# Designing a minibinder for UPF0235 protein Tcur_2915

Target, UPF0235 protein Tcur_2915: MMAVRVAIRVGPGASRTKVGGAHGEALVVKVAARAVEGKATEAALRAVADALGVRRRDVRLISGATSREKLIEVDGDERALTEKINALRGS

Starting binder: SLDELFREKMEDFELGDSAAIIEAGRRFLSSEEFRRVLSLAYRYVAGERLSRSEKRFLVESLAEISERADAEQRRRYAERSGGRRRSQ

Computed backbone of the complex, before any changes:
Amino acid sequence: MMAVRVAIRVGPGASRTKVGGAHGEALVVKVAARAVEGKATEAALRAVADALGVRRRDVRLISGATSREKLIEVDGDERALTEKINALRGS
Amino acid sequence: SLDELFREKMEDFELGDSAAIIEAGRRFLSSEEFRRVLSLAYRYVAGERLSRSEKRFLVESLAEISERADAEQRRRYAERSGGRRRSQ
């Protein structure tokens, strides 16, 4: 069983959802302002799943349901996921 | 500063997950406090300036909501992860 924990930070102002960049150690997830309509957590988790090439069910929220700063867990090959996450943070 | 905290909390409200914040506020605050939080938050979103005391009330209330909601989420996660032979 393999999984990686990732800190993410939901960023404002994006015209569309995208994953990339860093805020401290957190992976930045930008969500479209109006697309969230109070559902920013789900939008962010789907965006991360898409960016990492995993299924939505492979991504779980650990904490931060009401915060831009969230901790999530992603099931999968730890080394492969860590490499993808690091690449996304550097973009 | 109060202005920085206020801006951060309102960004959490607008961008983080306003539905989750509203539901948690309804559950964790008194009815009077909850109505006040909603009133102030939506007045601000509509473009009104809030007084310093109004900003402080909103920041403190949103912080309490967030702390309690996060504690609840962490307990739920721990129960799923620690209490069963759930795979990761």

Every structure and binding outcome here is a computed prediction, not a measurement.

## Helix 1, its adjoining loop and helix 4

Does mutating binder glycine 16 to tryptophan hurt binding?

Result: Yes, predicted binding suffers. Gly16, in helix 1, only grazes target Ala40 and Arg68. The variant cannot be placed confidently on the target, perhaps because the bulky ring has no room.

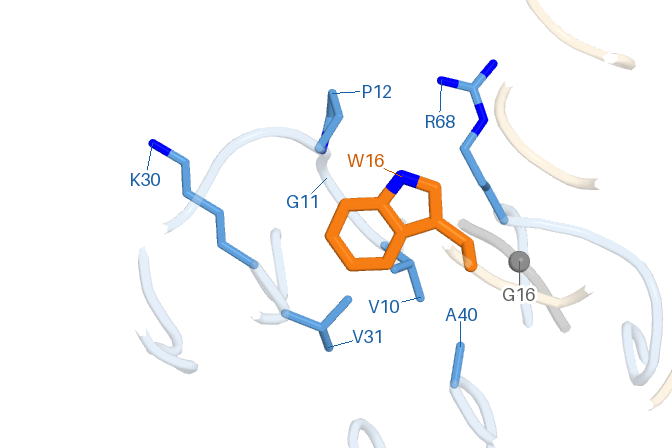
Glycine 16 (gray) to tryptophan (orange), overlaid on the earlier pose, with target Pro12, Ala40 and Arg68 in blue. Each close-up shows one of several predicted models, with close polar atoms joined by dashes; only those that persist from model to model count as bonds in the text.

What is the likely effect of binder glycine 16 to serine?

Result: Likely a loss in binding. Even this small side chain leaves the docking uncertain, suggesting that the position needs glycine's close approach or backbone flexibility.

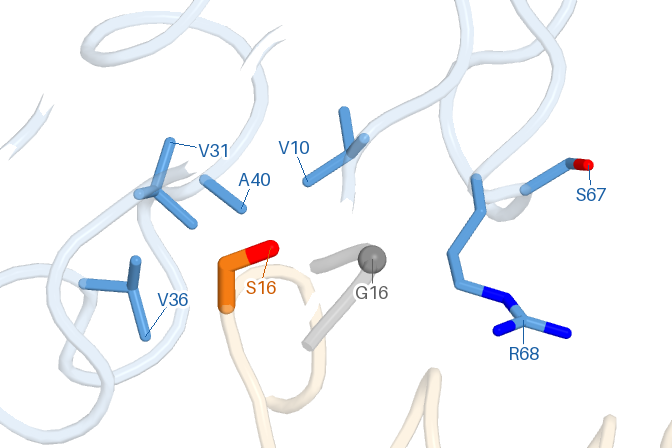
Glycine 16 to serine, overlaid on the earlier pose, with target Ala40 and Arg68.

Does the binder with glutamine 73 to lysine bind more tightly than the running best?

Result: No, predicted binding is far weaker. Gln73, in helix 4, rests against target Leu61 and hydrogen-bonds to its backbone. Lysine yields no reliable pose; its positive charge, or its inability to accept hydrogen bonds, may suit this site poorly.

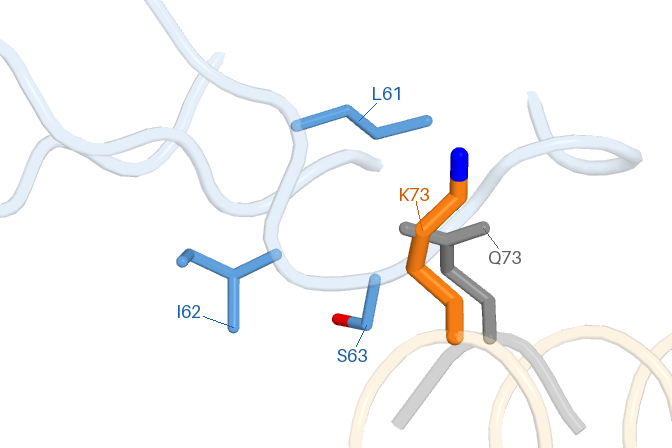
Glutamine 73 to lysine, with target Leu61, Ile62 and Ser63.

With aspartate 12 to glutamate, would the binder hold the target more firmly?

Result: No, the predicted hold is about as firm as before. Asp12, in helix 1, forms a salt bridge with target Arg68, whereas glutamate only brushes target Thr66, Ser67 and Arg68. Keeping a negative charge nearby may be enough. Asp12 stays.

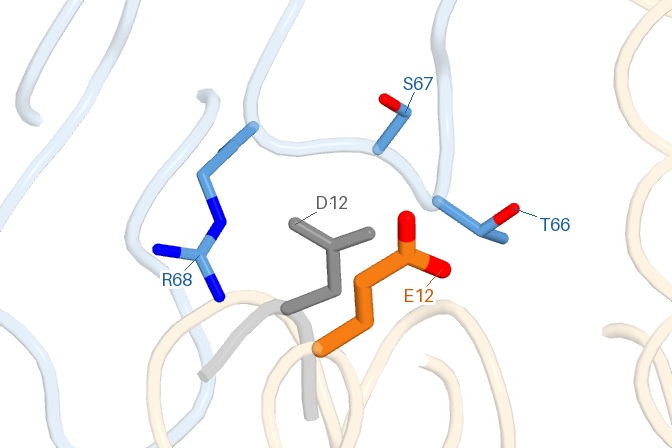
Aspartate 12 to glutamate, with target Thr66, Ser67 and Arg68.

Is binder aspartate 17 to valine harmful to binding?

Result: Yes, predicted binding suffers greatly. Asp17, in the loop after helix 1, lies against target Lys39 and hydrogen-bonds to both the backbone and side chain of target Thr41. Valine's side chain can make neither bond, which probably explains why no dependable pose emerges.

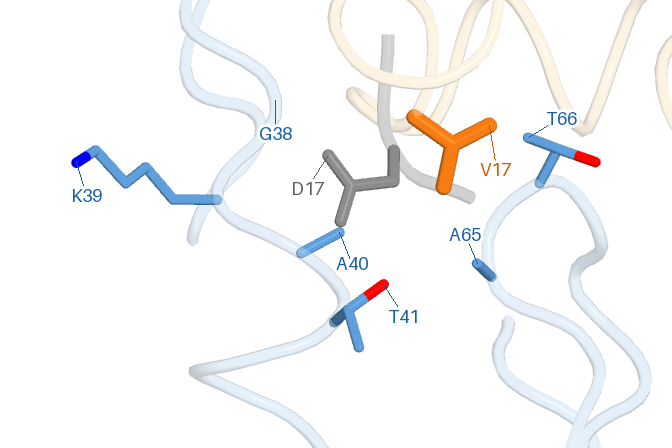
Aspartate 17 to valine, with target Lys39, Ala40 and Thr41.

What should we expect from binder arginine 74 to glutamate?

Result: Likely no real change. This helix 4 position loses its hydrogen bond to target Ser63 but still leans on it. Binder Asp70 meanwhile trades its packing against Ser63 for a hydrogen bond to the backbone of target Ala65, possibly compensating. Arg74 stays.

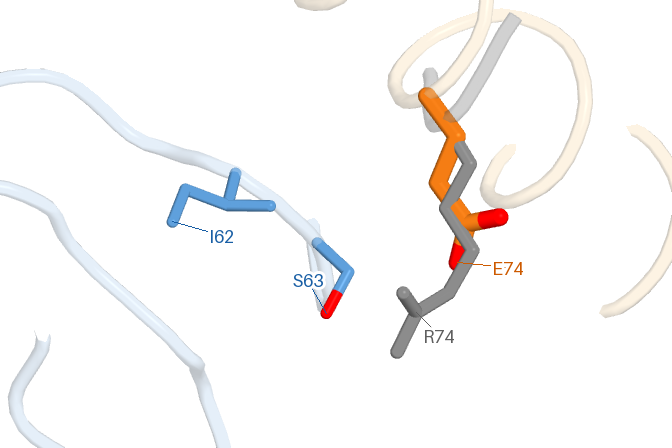
Arginine 74 to glutamate, with target Ile62 and Ser63.

Does binder tyrosine 77 to arginine tighten binding?

Result: No, modelled binding is much weaker. Tyr77, in helix 4, sits against target Ile62 and Glu73 and hydrogen-bonds to that glutamate. Arginine could in principle pair with the acid, yet its docking is uncertain, suggesting that the aromatic ring matters.

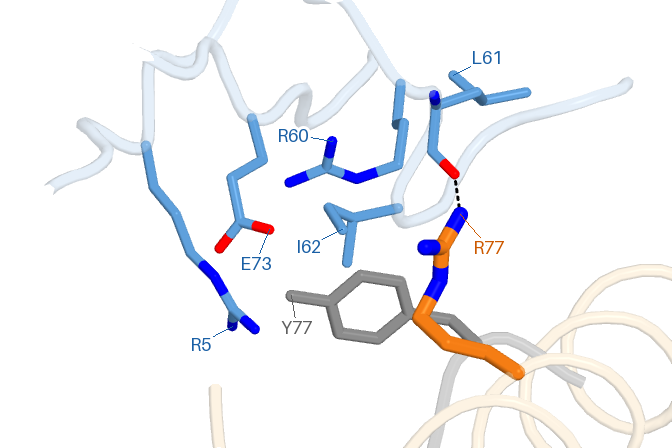
Tyrosine 77 to arginine, with target Arg5, Arg60, Ile62 and Glu73.

Would tyrosine 77 to histidine give the binder a firmer hold?

Result: No, the predicted hold is less firm. Again there is no trustworthy pose. Histidine is aromatic but smaller and more polar, so it may be unable to cover target Ile62 while reaching target Glu73.

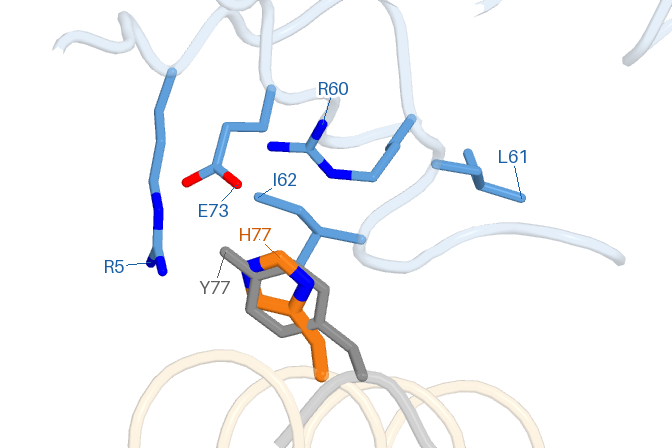
Tyrosine 77 to histidine, with target Arg5, Ile62 and Glu73.

Does binder aspartate 70 to methionine hurt binding?

Result: Yes, computed binding weakens. Asp70, in helix 4, contacts target Ser63 and hydrogen-bonds to the backbone of target Gly64. The variant has no clear placement, plausibly because nonpolar methionine is a poor partner for exposed backbone.

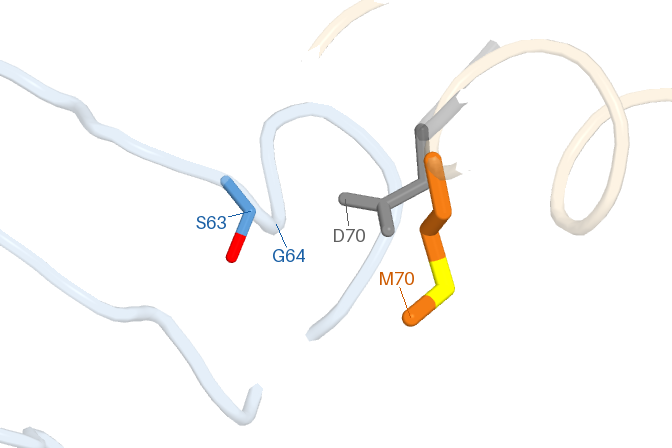
Aspartate 70 to methionine, with target Ser63 and Gly64.

What is the likely effect of binder glutamine 73 to glutamate?

Result: Likely a gain in binding. The side chain leaves target Leu61, settles against Ser63 and hydrogen-bonds to the backbones of Gly64 and Ala65. Binder Leu15 also gains contact with target Gly11. A carboxylate readily accepts bonds from backbone NH groups, which may explain the contrast with lysine. This variant replaces the starting binder as the running best.

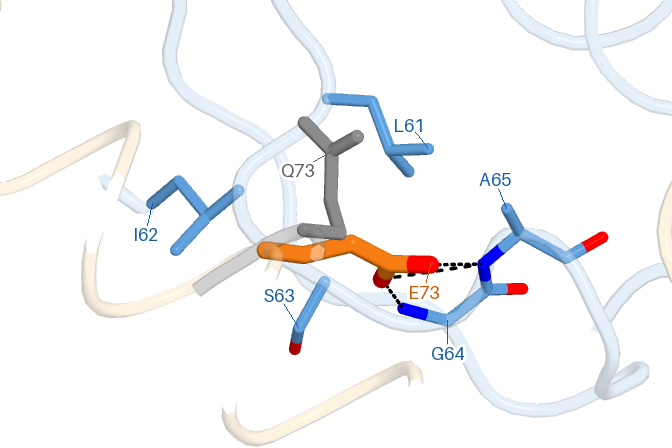
Glutamine 73 to glutamate, with target Leu61, Ser63, Gly64 and Ala65.

## Around target Gly64 and Ala65

Does the binder with alanine 20 to leucine bind more tightly than the running best?

Result: No, predicted binding is weaker. At this helix 2 position, both side chains rest on target Ala65, so the contacts do not explain the loss.

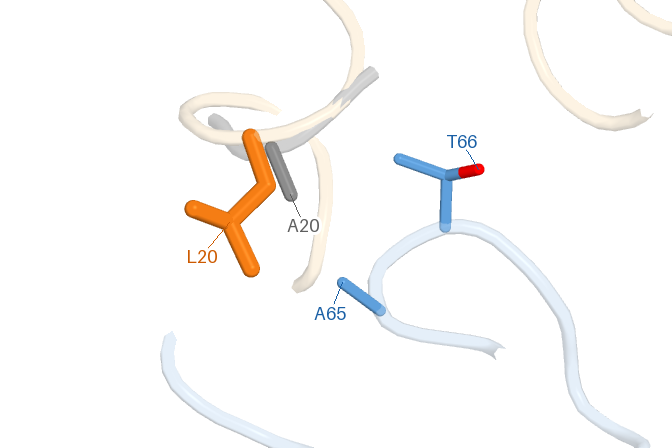
Alanine 20 to leucine, with target Ala65 and Thr66.

With aspartate 70 to glutamate, would the binder grip more firmly?

Result: No, it is expected to grip less firmly. The hydrogen bond to target Gly64's backbone disappears, leaving glutamate skimming Gly64 and Ser67. Binder Arg74 also loses its bond and packing with target Ser63. Since the charge is unchanged, length seems to matter.

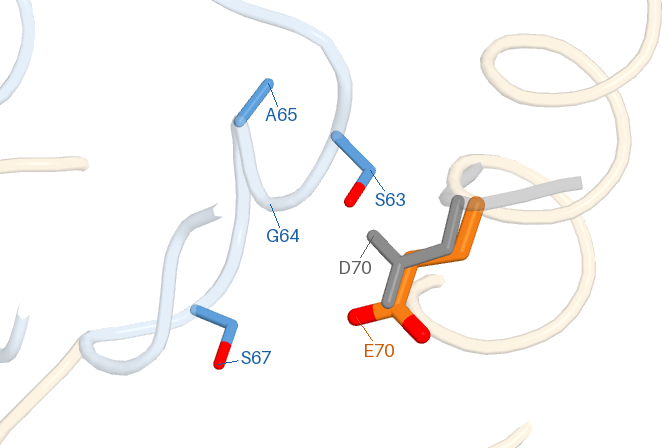
Aspartate 70 to glutamate, with target Ser63, Gly64 and Ser67.

## The end of binder helix 1

Does binder glycine 16 to lysine impair binding?

Result: Yes, predicted binding drops sharply. In the running best, Gly16 makes a backbone-to-backbone hydrogen bond with target Lys39. Like tryptophan and serine, lysine leaves the pose unresolved, consistent with little tolerance for a side chain. Repulsion from target Lys39 and Arg68 may add to the cost.

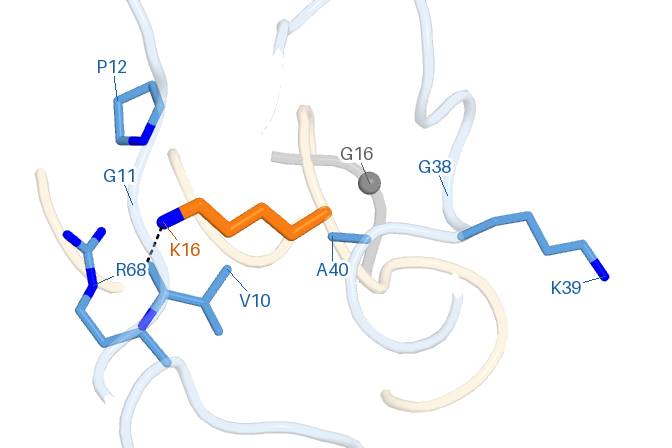
Glycine 16 to lysine, with target Lys39, Ala40 and Arg68.

What is binder leucine 15 to asparagine likely to do?

Result: Likely improve binding. Leucine nestles against target Gly11 and Pro12, while asparagine only brushes Pro12, Gly13 and Val36. However, binder Gly16 and Asp17 both gain hydrogen bonds to target Ala40's backbone, and Asp17 also packs against that residue. The smaller side chain may let its neighbours settle closer. Asn15 joins Glu73 in the running best.

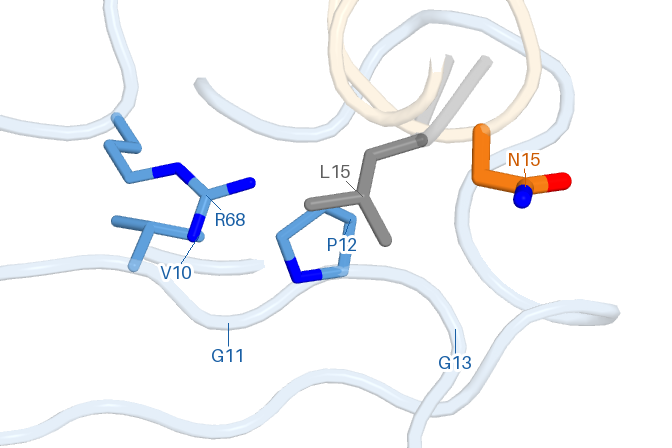
Leucine 15 to asparagine, with target Gly11, Pro12 and Gly13.

## The target loop from Thr66 to Arg68

Does binder serine 66 to lysine tighten binding?

Result: Yes, predicted binding is far tighter. Ser66, in helix 4, hydrogen-bonds to target Thr66, whereas lysine hardly meets Thr66 or Ser67. The pose shifts: binder Glu8 gains a salt bridge with target Arg68, binder Glu11 packs against that arginine, and binder Asp12 against target Ser67. Binder Gly16 loses its backbone bonds to target Lys39 and Ala40, and binder Asp17 its bond to Ala40. The benefit seems to come from repositioning rather than from lysine's own contacts. Lys66 is carried forward.

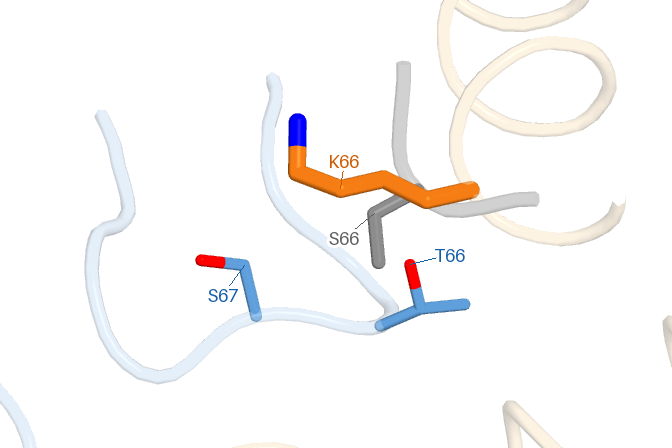
Serine 66 to lysine, with target Thr66 and Ser67.

Would aspartate 12 to asparagine make the binder hold on more firmly?

Result: No, the modelled hold is far less firm. Asp12 packs against target Ser67, bonds to Arg68's backbone and forms a salt bridge with its side chain. Neutral asparagine simply rests on Arg68 and bonds to target Thr66's backbone. Binder Glu8, Glu11 and Asn15 lose their Arg68 contacts, although binder Asp17 gains a salt bridge with target Lys70. Given that glutamate is tolerated in the starting binder, negative charge appears to be the key property.

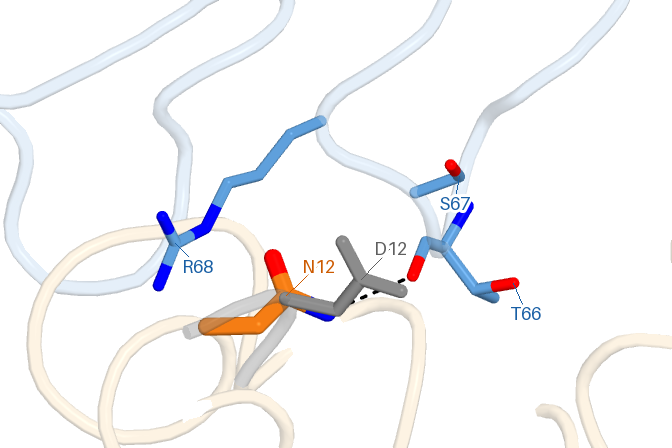
Aspartate 12 to asparagine, with target Thr66, Ser67 and Arg68.

## The whole interface

The best design overall combines leucine 15 to asparagine, serine 66 to lysine and glutamine 73 to glutamate. It is predicted to bind far better than the starting binder, with a confidently modelled interface.

Final binder: SLDELFREKMEDFENGDSAAIIEAGRRFLSSEEFRRVLSLAYRYVAGERLSRSEKRFLVESLAEIKERADAEERRRYAERSGGRRRSQ

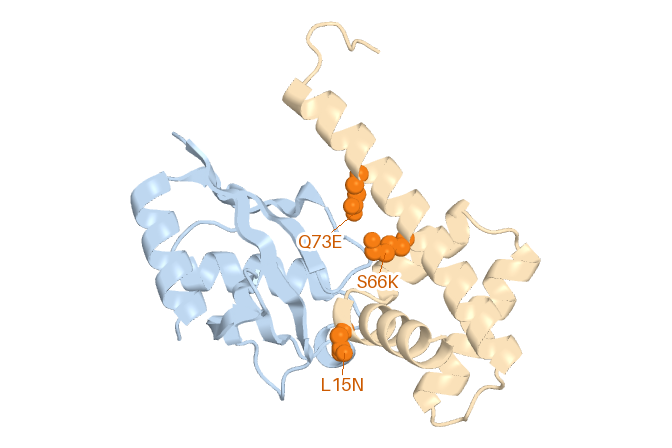
The final complex, with the target pale blue, the binder pale orange and side chains that differ from the start as orange spheres.

What does this target want from a binder?

The predictions favor acids facing its basic residues and exposed backbone. Binder position 12 needs a negative charge near target Arg68, supported by binder Glu8 and Glu11. Binder Asp17 anchors at target Thr41, and binder Glu73 at the backbones of target Gly64 and Ala65. At binder position 70, short aspartate outperforms glutamate and methionine.

They also favor glycine at binder position 16 and tyrosine at 77, which in the final pose lies against target Arg5 and Ile62 and hydrogen-bonds to Arg5. Binder Asn15 and Lys66 appear to help indirectly, through how the binder sits.

The predictions argue against adding a side chain at binder position 16, neutralizing 12, placing hydrophobic residues at 17 or 70, enlarging 20 to leucine, putting lysine at 73, or replacing Tyr77 with arginine or histidine.